User: What surface does this minibinder cover on its target, the thiamine biosynthesis protein ThiS from Pedobacter?

Target: MIITLNNNSLEIAPGTSLEAVVAMYSGQETLGIAVAVNELVITRQQHAAYQLKPGDQVLIVKATQGG

Starting binder: QKQSEEQKKQIIKLIIIIIKQVFHDEGEGMEELLGQLDPNNLSPIIKYAEKAIEKLRRIRRKAKKKGDDEDEEEYEELLELLEALLRRLLEEQ

Structure prediction before any mutation:
Amino acid sequence: MIITLNNNSLEIAPGTSLEAVVAMYSGQETLGIAVAVNELVITRQQHAAYQLKPGDQVLIVKATQGG
Amino acid sequence: QKQSEEQKKQIIKLIIIIIKQVFHDEGEGMEELLGQLDPNNLSPIIKYAEKAIEKLRRIRRKAKKKGDDEDEEEYEELLELLEALLRRLLEEQ
């Protein structure tokens, strides 16, 4: 299925969770990562349960400075 | 360098999303004002981000007093994200 990640199309397996996409983007560290789906911020506790759908617009940004 | 400009746009968009989320319960007039936020005009965005931070602090305190741990944790994360995003936006000016 196709989603948008930071304005780029991304093909992922059906049933992929938001947590999996965030991990692919940020690697091992998820603290200080701001995530929104379809203009709604999804907090860290909700990432694992959030099932992505075709056409979802995902925005991921590191909010904290890593130096 | 081009990634830095794209990240700035994403930071601004996330700040706006959080502002709208924080003020969603303030009625039609506020929704209309926030719908007019322009990513190319940072002054109103910064001002409303600061107002959203103040509101999040009040809401978090109320949730803590009520012992609503889930709400307190959600508001705490939104507050931390908004503060960090705003700090990052101001440093990339």

Advisor: Binder helices 1 and 4 cover a hydrophobic patch formed by target Ala34, Val41, Leu59 and Val61, bordered by Glu39, Thr43 and Arg44. All structures and binding effects here are computed predictions, not measurements.

User: Binder Ile17 touches target Glu39 and Leu40, Glu74 grazes Thr43, Glu77 grips Thr43 and Arg44, and Ala84 meets Ala63. With valine, glutamine, threonine and lysine in their respective places, which way would binding move?

Advisor: Sharply downward, the predictions say. Thr77 loses the salt bridge and backbone hydrogen bond to target Arg44, and Val17 loses Leu40. Losing Arg44 plausibly matters, but the four effects cannot be separated.

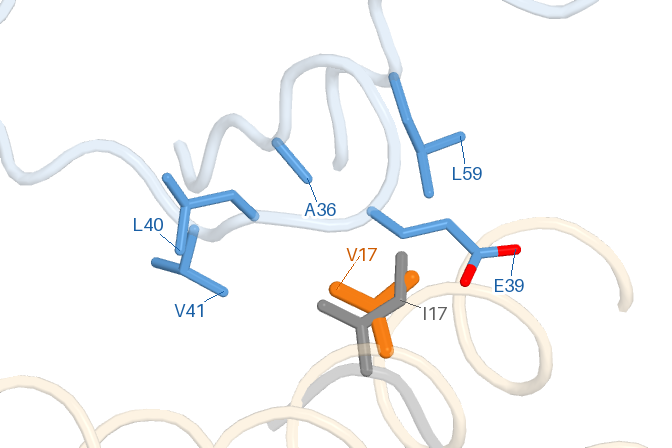
Valine in place of Ile17 near target Glu39 and Leu40, with the old side chain gray, the new orange and target residues blue. Dashes in these pictures mark polar contacts in a single prediction; the text goes by what most predictions agree on, which may be fewer bonds.

User: Characterise glycine in place of Ala84, which rests on target Ala63.

Advisor: Neutral: predicted binding is unaltered. Glycine only brushes Ala63, so the methyl group apparently contributes little.

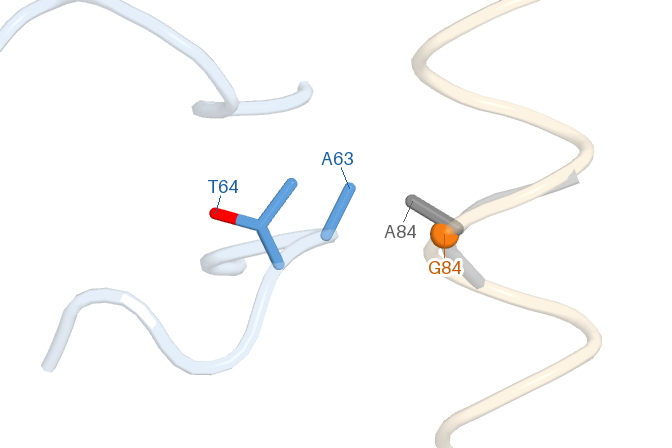
Glycine in place of Ala84, beside target Ala63 and Thr64.

User: Does alanine in place of Glu91, which grazes target Gln65, leave affinity intact?

Advisor: Yes, predicted affinity holds. Alanine makes no lasting contact, but there seems little to lose.

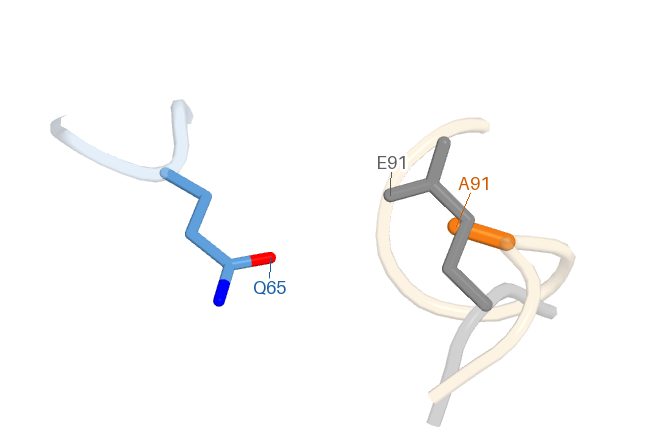
Alanine in place of Glu91, with target Gln65.

User: True or false: arginine in place of Lys13, which lies against target Leu59, would outperform the current lead.

Advisor: False, a tie is predicted. Arginine keeps that contact and adds a salt bridge to target Glu39, perhaps offset by the cost of shedding water.

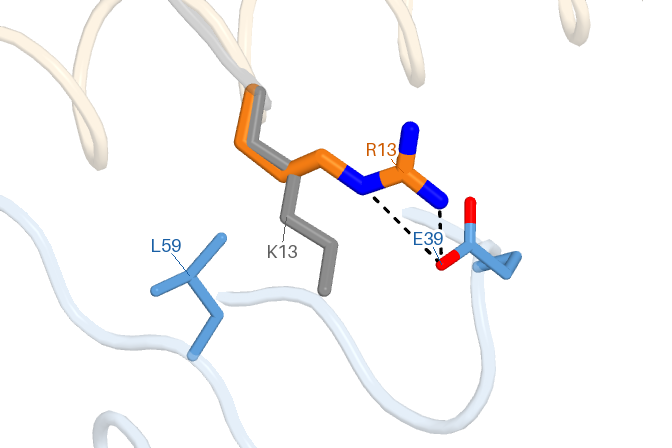
Arginine in place of Lys13, near target Glu39 and Leu59.

User: Suppose threonine goes in place of Ala84, against target Ala63. Where would binding move?

Advisor: Downward, as modelled. Threonine also reaches target Thr64, but with glycine tolerated, the likely reading is that this loop leaves little room for bulk.

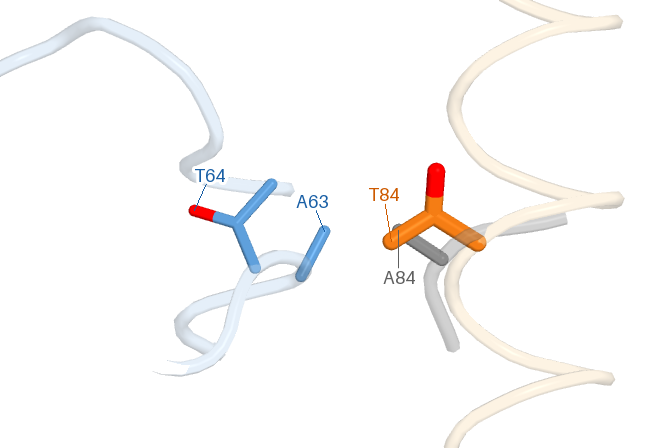
Threonine in place of Ala84, beside target Ala63 and Thr64.

User: Characterise methionine in place of Leu81, which sits on target Gly32 and Ala34.

Advisor: Unfavourable: predicted binding suffers. Methionine trades target Gly32 for Val41, and its longer chain may fit this spot less well.

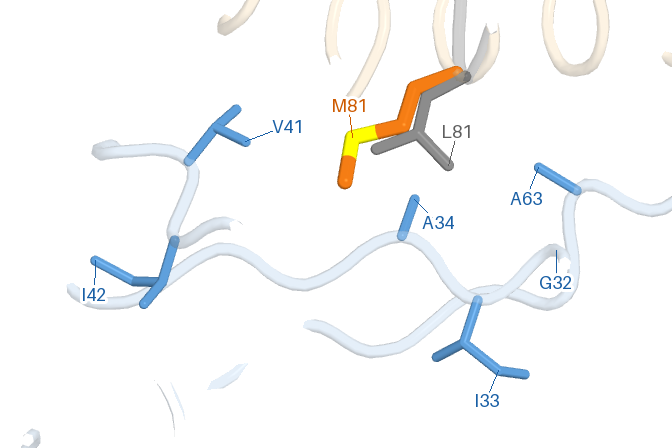
Methionine in place of Leu81, near target Gly32, Ala34 and Val41.

User: Binder Leu14 contacts target Ala34, Leu59 and Val61. Does methionine in its place leave affinity unchanged?

Advisor: No, predicted affinity actually increases, and this variant becomes the current lead. Methionine keeps those contacts and adds target Val35 and Ala36, probably because its flexible chain spreads further across the hydrophobic strands.

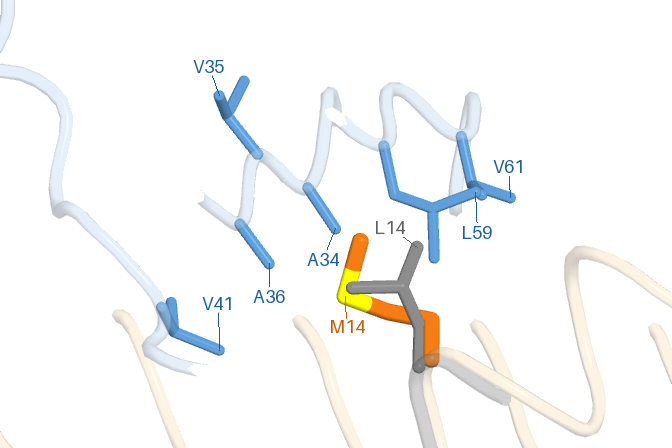
Methionine in place of Leu14, with target Ala34, Val35, Ala36, Leu59 and Val61.

User: True or false: asparagine in place of Leu81, over target Gly32 and Ala34, would beat the current lead.

Advisor: False, they are expected to tie. Asparagine touches target Ala34 and Ala63. Size may matter more than hydrophobicity here, although the methionine comparison involves an earlier lead.

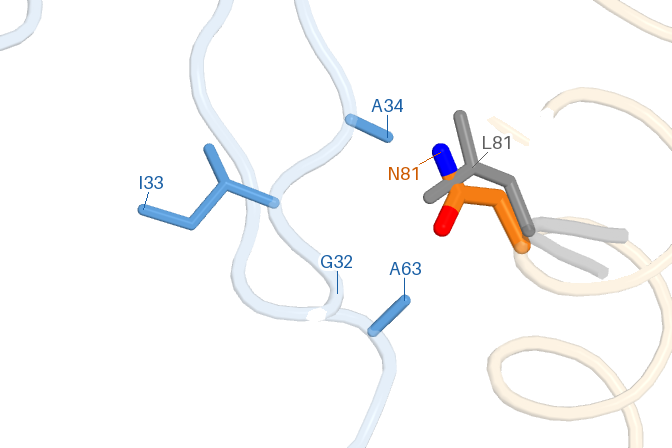
Asparagine in place of Leu81, near target Gly32, Ala34 and Ala63.

User: Binder Gln10 touches target Asn6 and Leu59, Met14 spans the strands, Gln21 hydrogen-bonds to Val41's backbone, and Leu78 leans on Val41. With phenylalanine, isoleucine, serine and tyrosine in their respective places, where would binding go?

Advisor: Downward, by prediction. Phe10 and Tyr78 broaden their contacts, but Ile14 gives up target Val35 and Ala36, and Ser21 loses its hold. Those losses may outweigh the added aromatic packing.

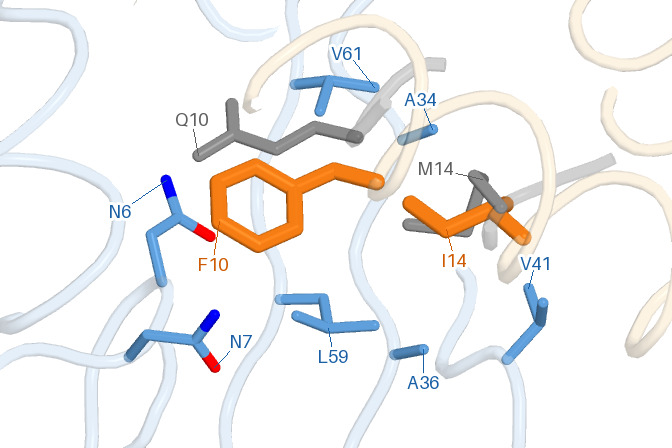
Isoleucine in place of Met14 and phenylalanine in place of Gln10, near target Asn6, Ala34, Leu59 and Val61.

User: Binder Ile11 grazes target Val61, Ile17 touches Ala36 and Glu39, Gln21 holds Leu40 and Val41, and Glu73 skims Gln45. Characterise phenylalanine, tryptophan, asparagine and aspartate in their respective places.

Advisor: Unfavourable: computed binding weakens. Phe11 settles on target Val61 and Trp17 adds Leu59, while Asn21 loses the hydrogen bond to Val41. Either aromatic crowding or the shorter amide could be responsible.

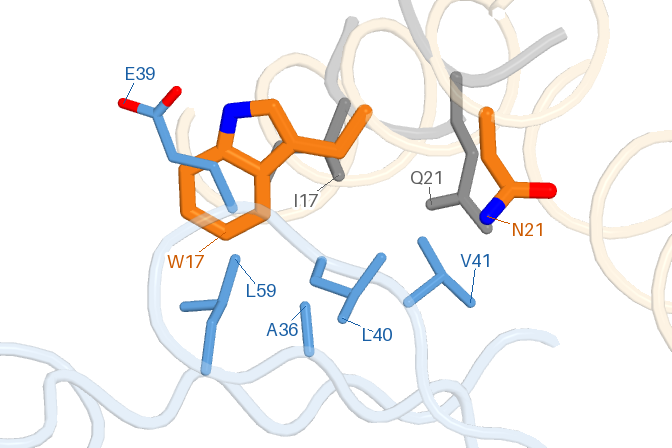
Tryptophan in place of Ile17 and asparagine in place of Gln21, near target Ala36, Glu39, Val41 and Leu59.

User: Binder Ile18 and Glu74 just brush target Val41 and Thr43, while Val22 and Asp69 make no lasting contact. Is affinity unchanged with leucine, aspartate, alanine and lysine in their respective places?

Advisor: No, predicted affinity rises, and all four substitutions join the current lead. Leu18 rests against target Val41, and Asp74 hydrogen-bonds to target Thr43 and Gln46. The shorter carboxylate may suit that polar edge, though no substitution earns the credit alone.

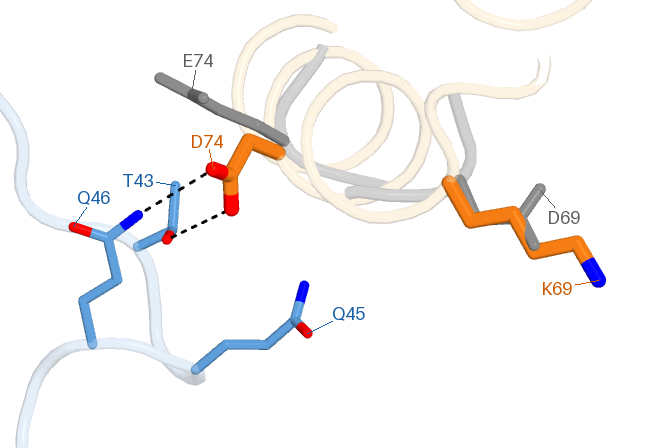
Aspartate in place of Glu74 and lysine in place of Asp69, with target Thr43, Gln45 and Gln46.

User: True or false: serine in place of Gln1, a loop residue without stable target contact, would outperform the current lead.

Advisor: True, it is predicted to, and it carries forward. Serine also stays clear of the target, so contacts do not explain the gain.

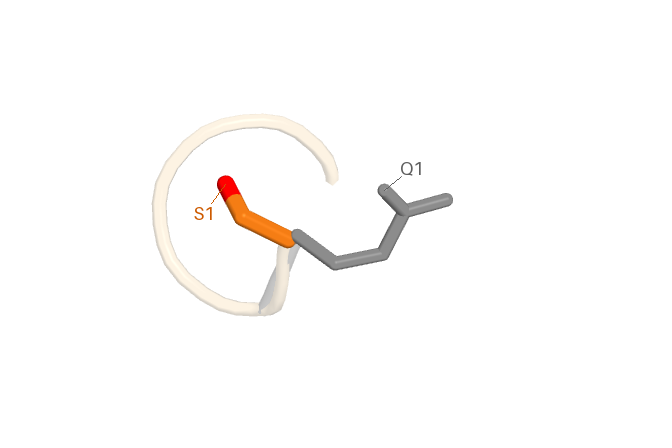
Serine in place of Gln1, with no target residue close enough to draw.

User: Binder Gln10 touches target Leu59, Glu77 pairs with Arg44, Ala84 meets Ala63, and Arg88 hydrogen-bonds to Lys62's backbone. With phenylalanine, leucine, histidine and asparagine in their respective places, where would binding head?

Advisor: Steeply downward, as modelled. Phe10 adds target Asn6 and His84 adds Thr64, but the bonds to Arg44 and Lys62 disappear. Lost polar anchors and bulk at binder position 84 may both contribute.

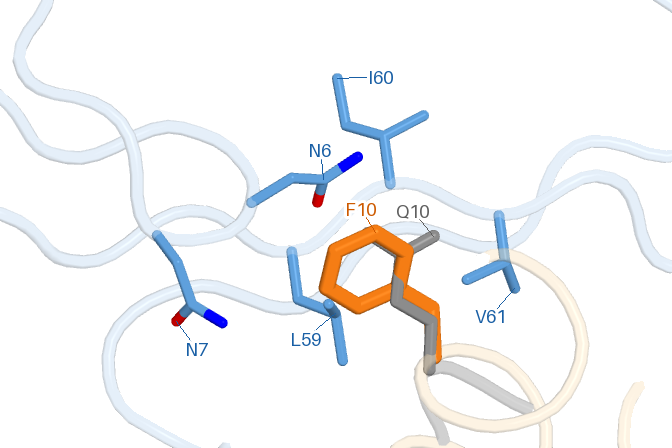
Phenylalanine in place of Gln10, near target Asn6 and Leu59.

User: Characterise glutamine in place of Glu6, which skims target Asn7.

Advisor: Neutral: expected binding stays level. Glutamine has no persistent contact, suggesting that this peripheral charge matters little.

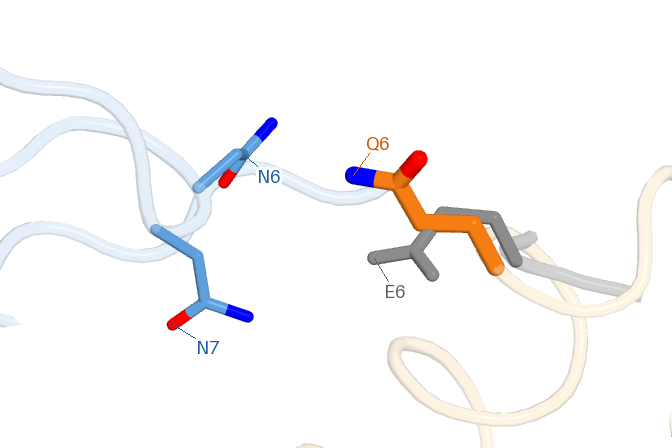
Glutamine in place of Glu6, with target Asn6 and Asn7.

User: Binder Ile11 grazes target Val61, while Gln21, Glu77 and Glu91 hydrogen-bond to target Val41, Arg44 and Gln65. Do methionine, valine, tyrosine and asparagine in their respective places leave affinity intact?

Advisor: No, predicted affinity drops severely. Those hydrogen bonds vanish, and Tyr77 keeps only target Thr43. Each steep fall so far removes binder Glu77, which implicates its salt bridge without isolating it.

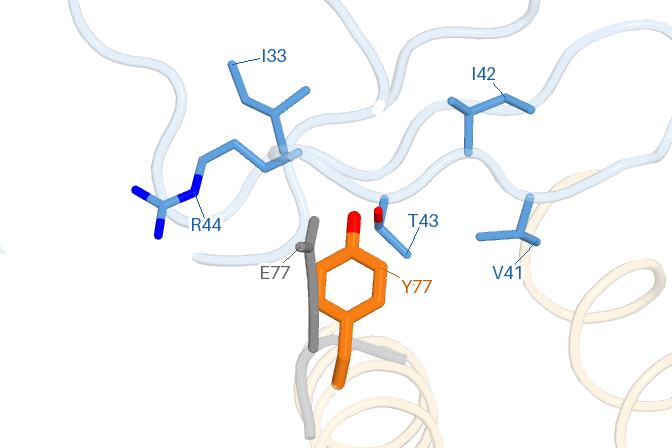
Tyrosine in place of Glu77, near target Thr43 and Arg44.

User: True or false: histidine in place of Gln21, which touches target Leu40 and hydrogen-bonds to Val41, would beat the current lead.

Advisor: False, the prediction is a tie. Histidine lies against Val41 without the hydrogen bond, so packing there may be enough.

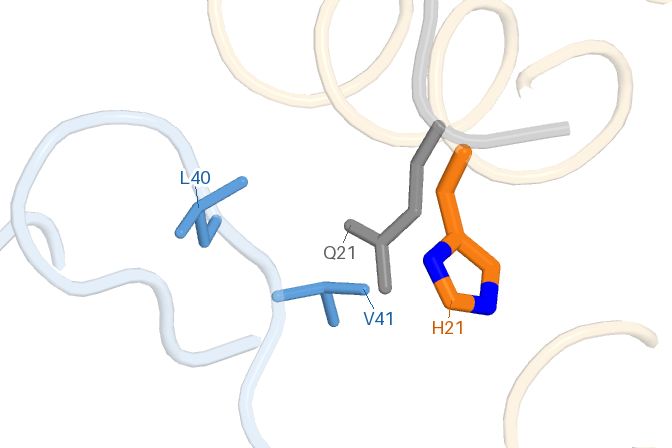
Histidine in place of Gln21, beside target Leu40 and Val41.

User: Binder Glu70 makes a backbone hydrogen bond with target Gln45. With aspartate in its place, where would binding move?

Advisor: Probably nowhere; predicted binding stays flat. Both the bond and the charge persist, which may explain why.

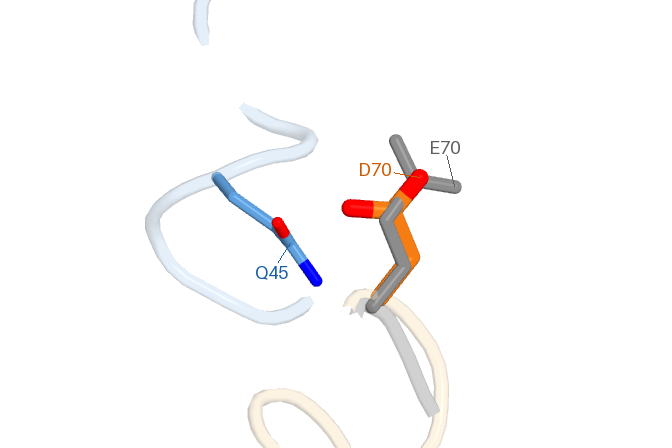
Aspartate in place of Glu70, beside target Gln45.

User: Characterise histidine in place of Asp74, which hydrogen-bonds to target Thr43, Gln45 and Gln46.

Advisor: Neutral: modelled binding is about the same. Histidine retains only Thr43, still hydrogen-bonded, so the glutamine contacts appear dispensable.

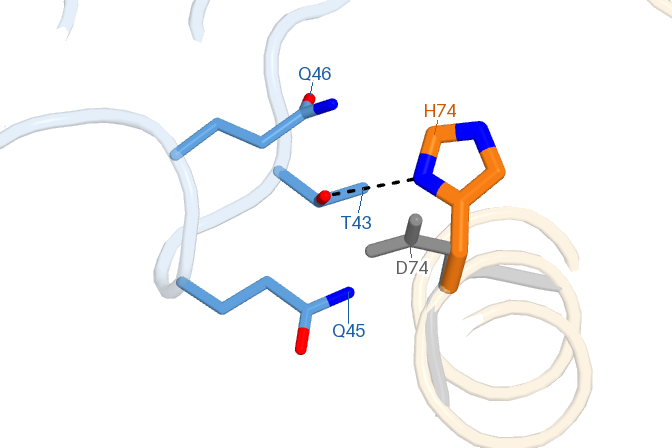
Histidine in place of Asp74, near target Thr43, Gln45 and Gln46.

User: Which design is best overall?

Advisor: The one carrying Ser1, Met14, Leu18, Ala22, Lys69 and Asp74. It is predicted to bind far better than the start, with a confidently modelled interface.

Final binder: SKQSEEQKKQIIKMIIILIKQAFHDEGEGMEELLGQLDPNNLSPIIKYAEKAIEKLRRIRRKAKKKGDKEDEEDYEELLELLEALLRRLLEEQ

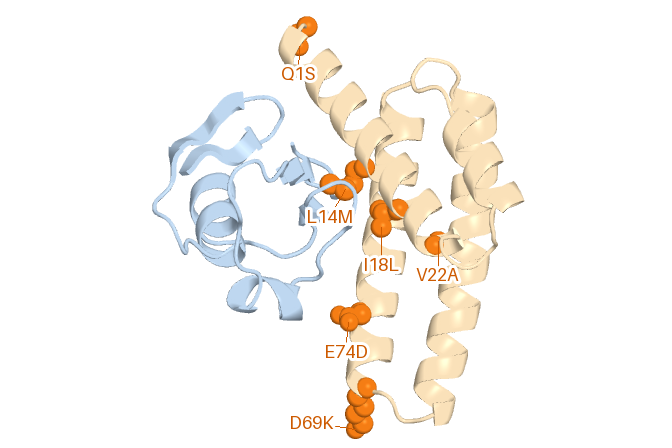
The final complex, with the target pale blue, the binder pale orange and side chains differing from the start as orange spheres.

User: What does this target want from a binder?

Advisor: On binder helix 1, the predictions favour flexible, hydrophobic methionine at 14, reaching across the target's strands. Beside it, Ile17 and Leu18 cover target Ala36 and Val41, and position 21 takes glutamine or histidine, both long enough to rest on Val41.

On helix 4, they favour glutamate at 77 facing target Arg44, a hydrogen-bonding side chain at 74 for target Thr43, leucine or asparagine at 81, and alanine or glycine at 84. They disfavour methionine at 81, threonine and possibly anything larger at 84, and, judging only from combined substitutions, shortening Gln21 or giving up the charge of Glu77.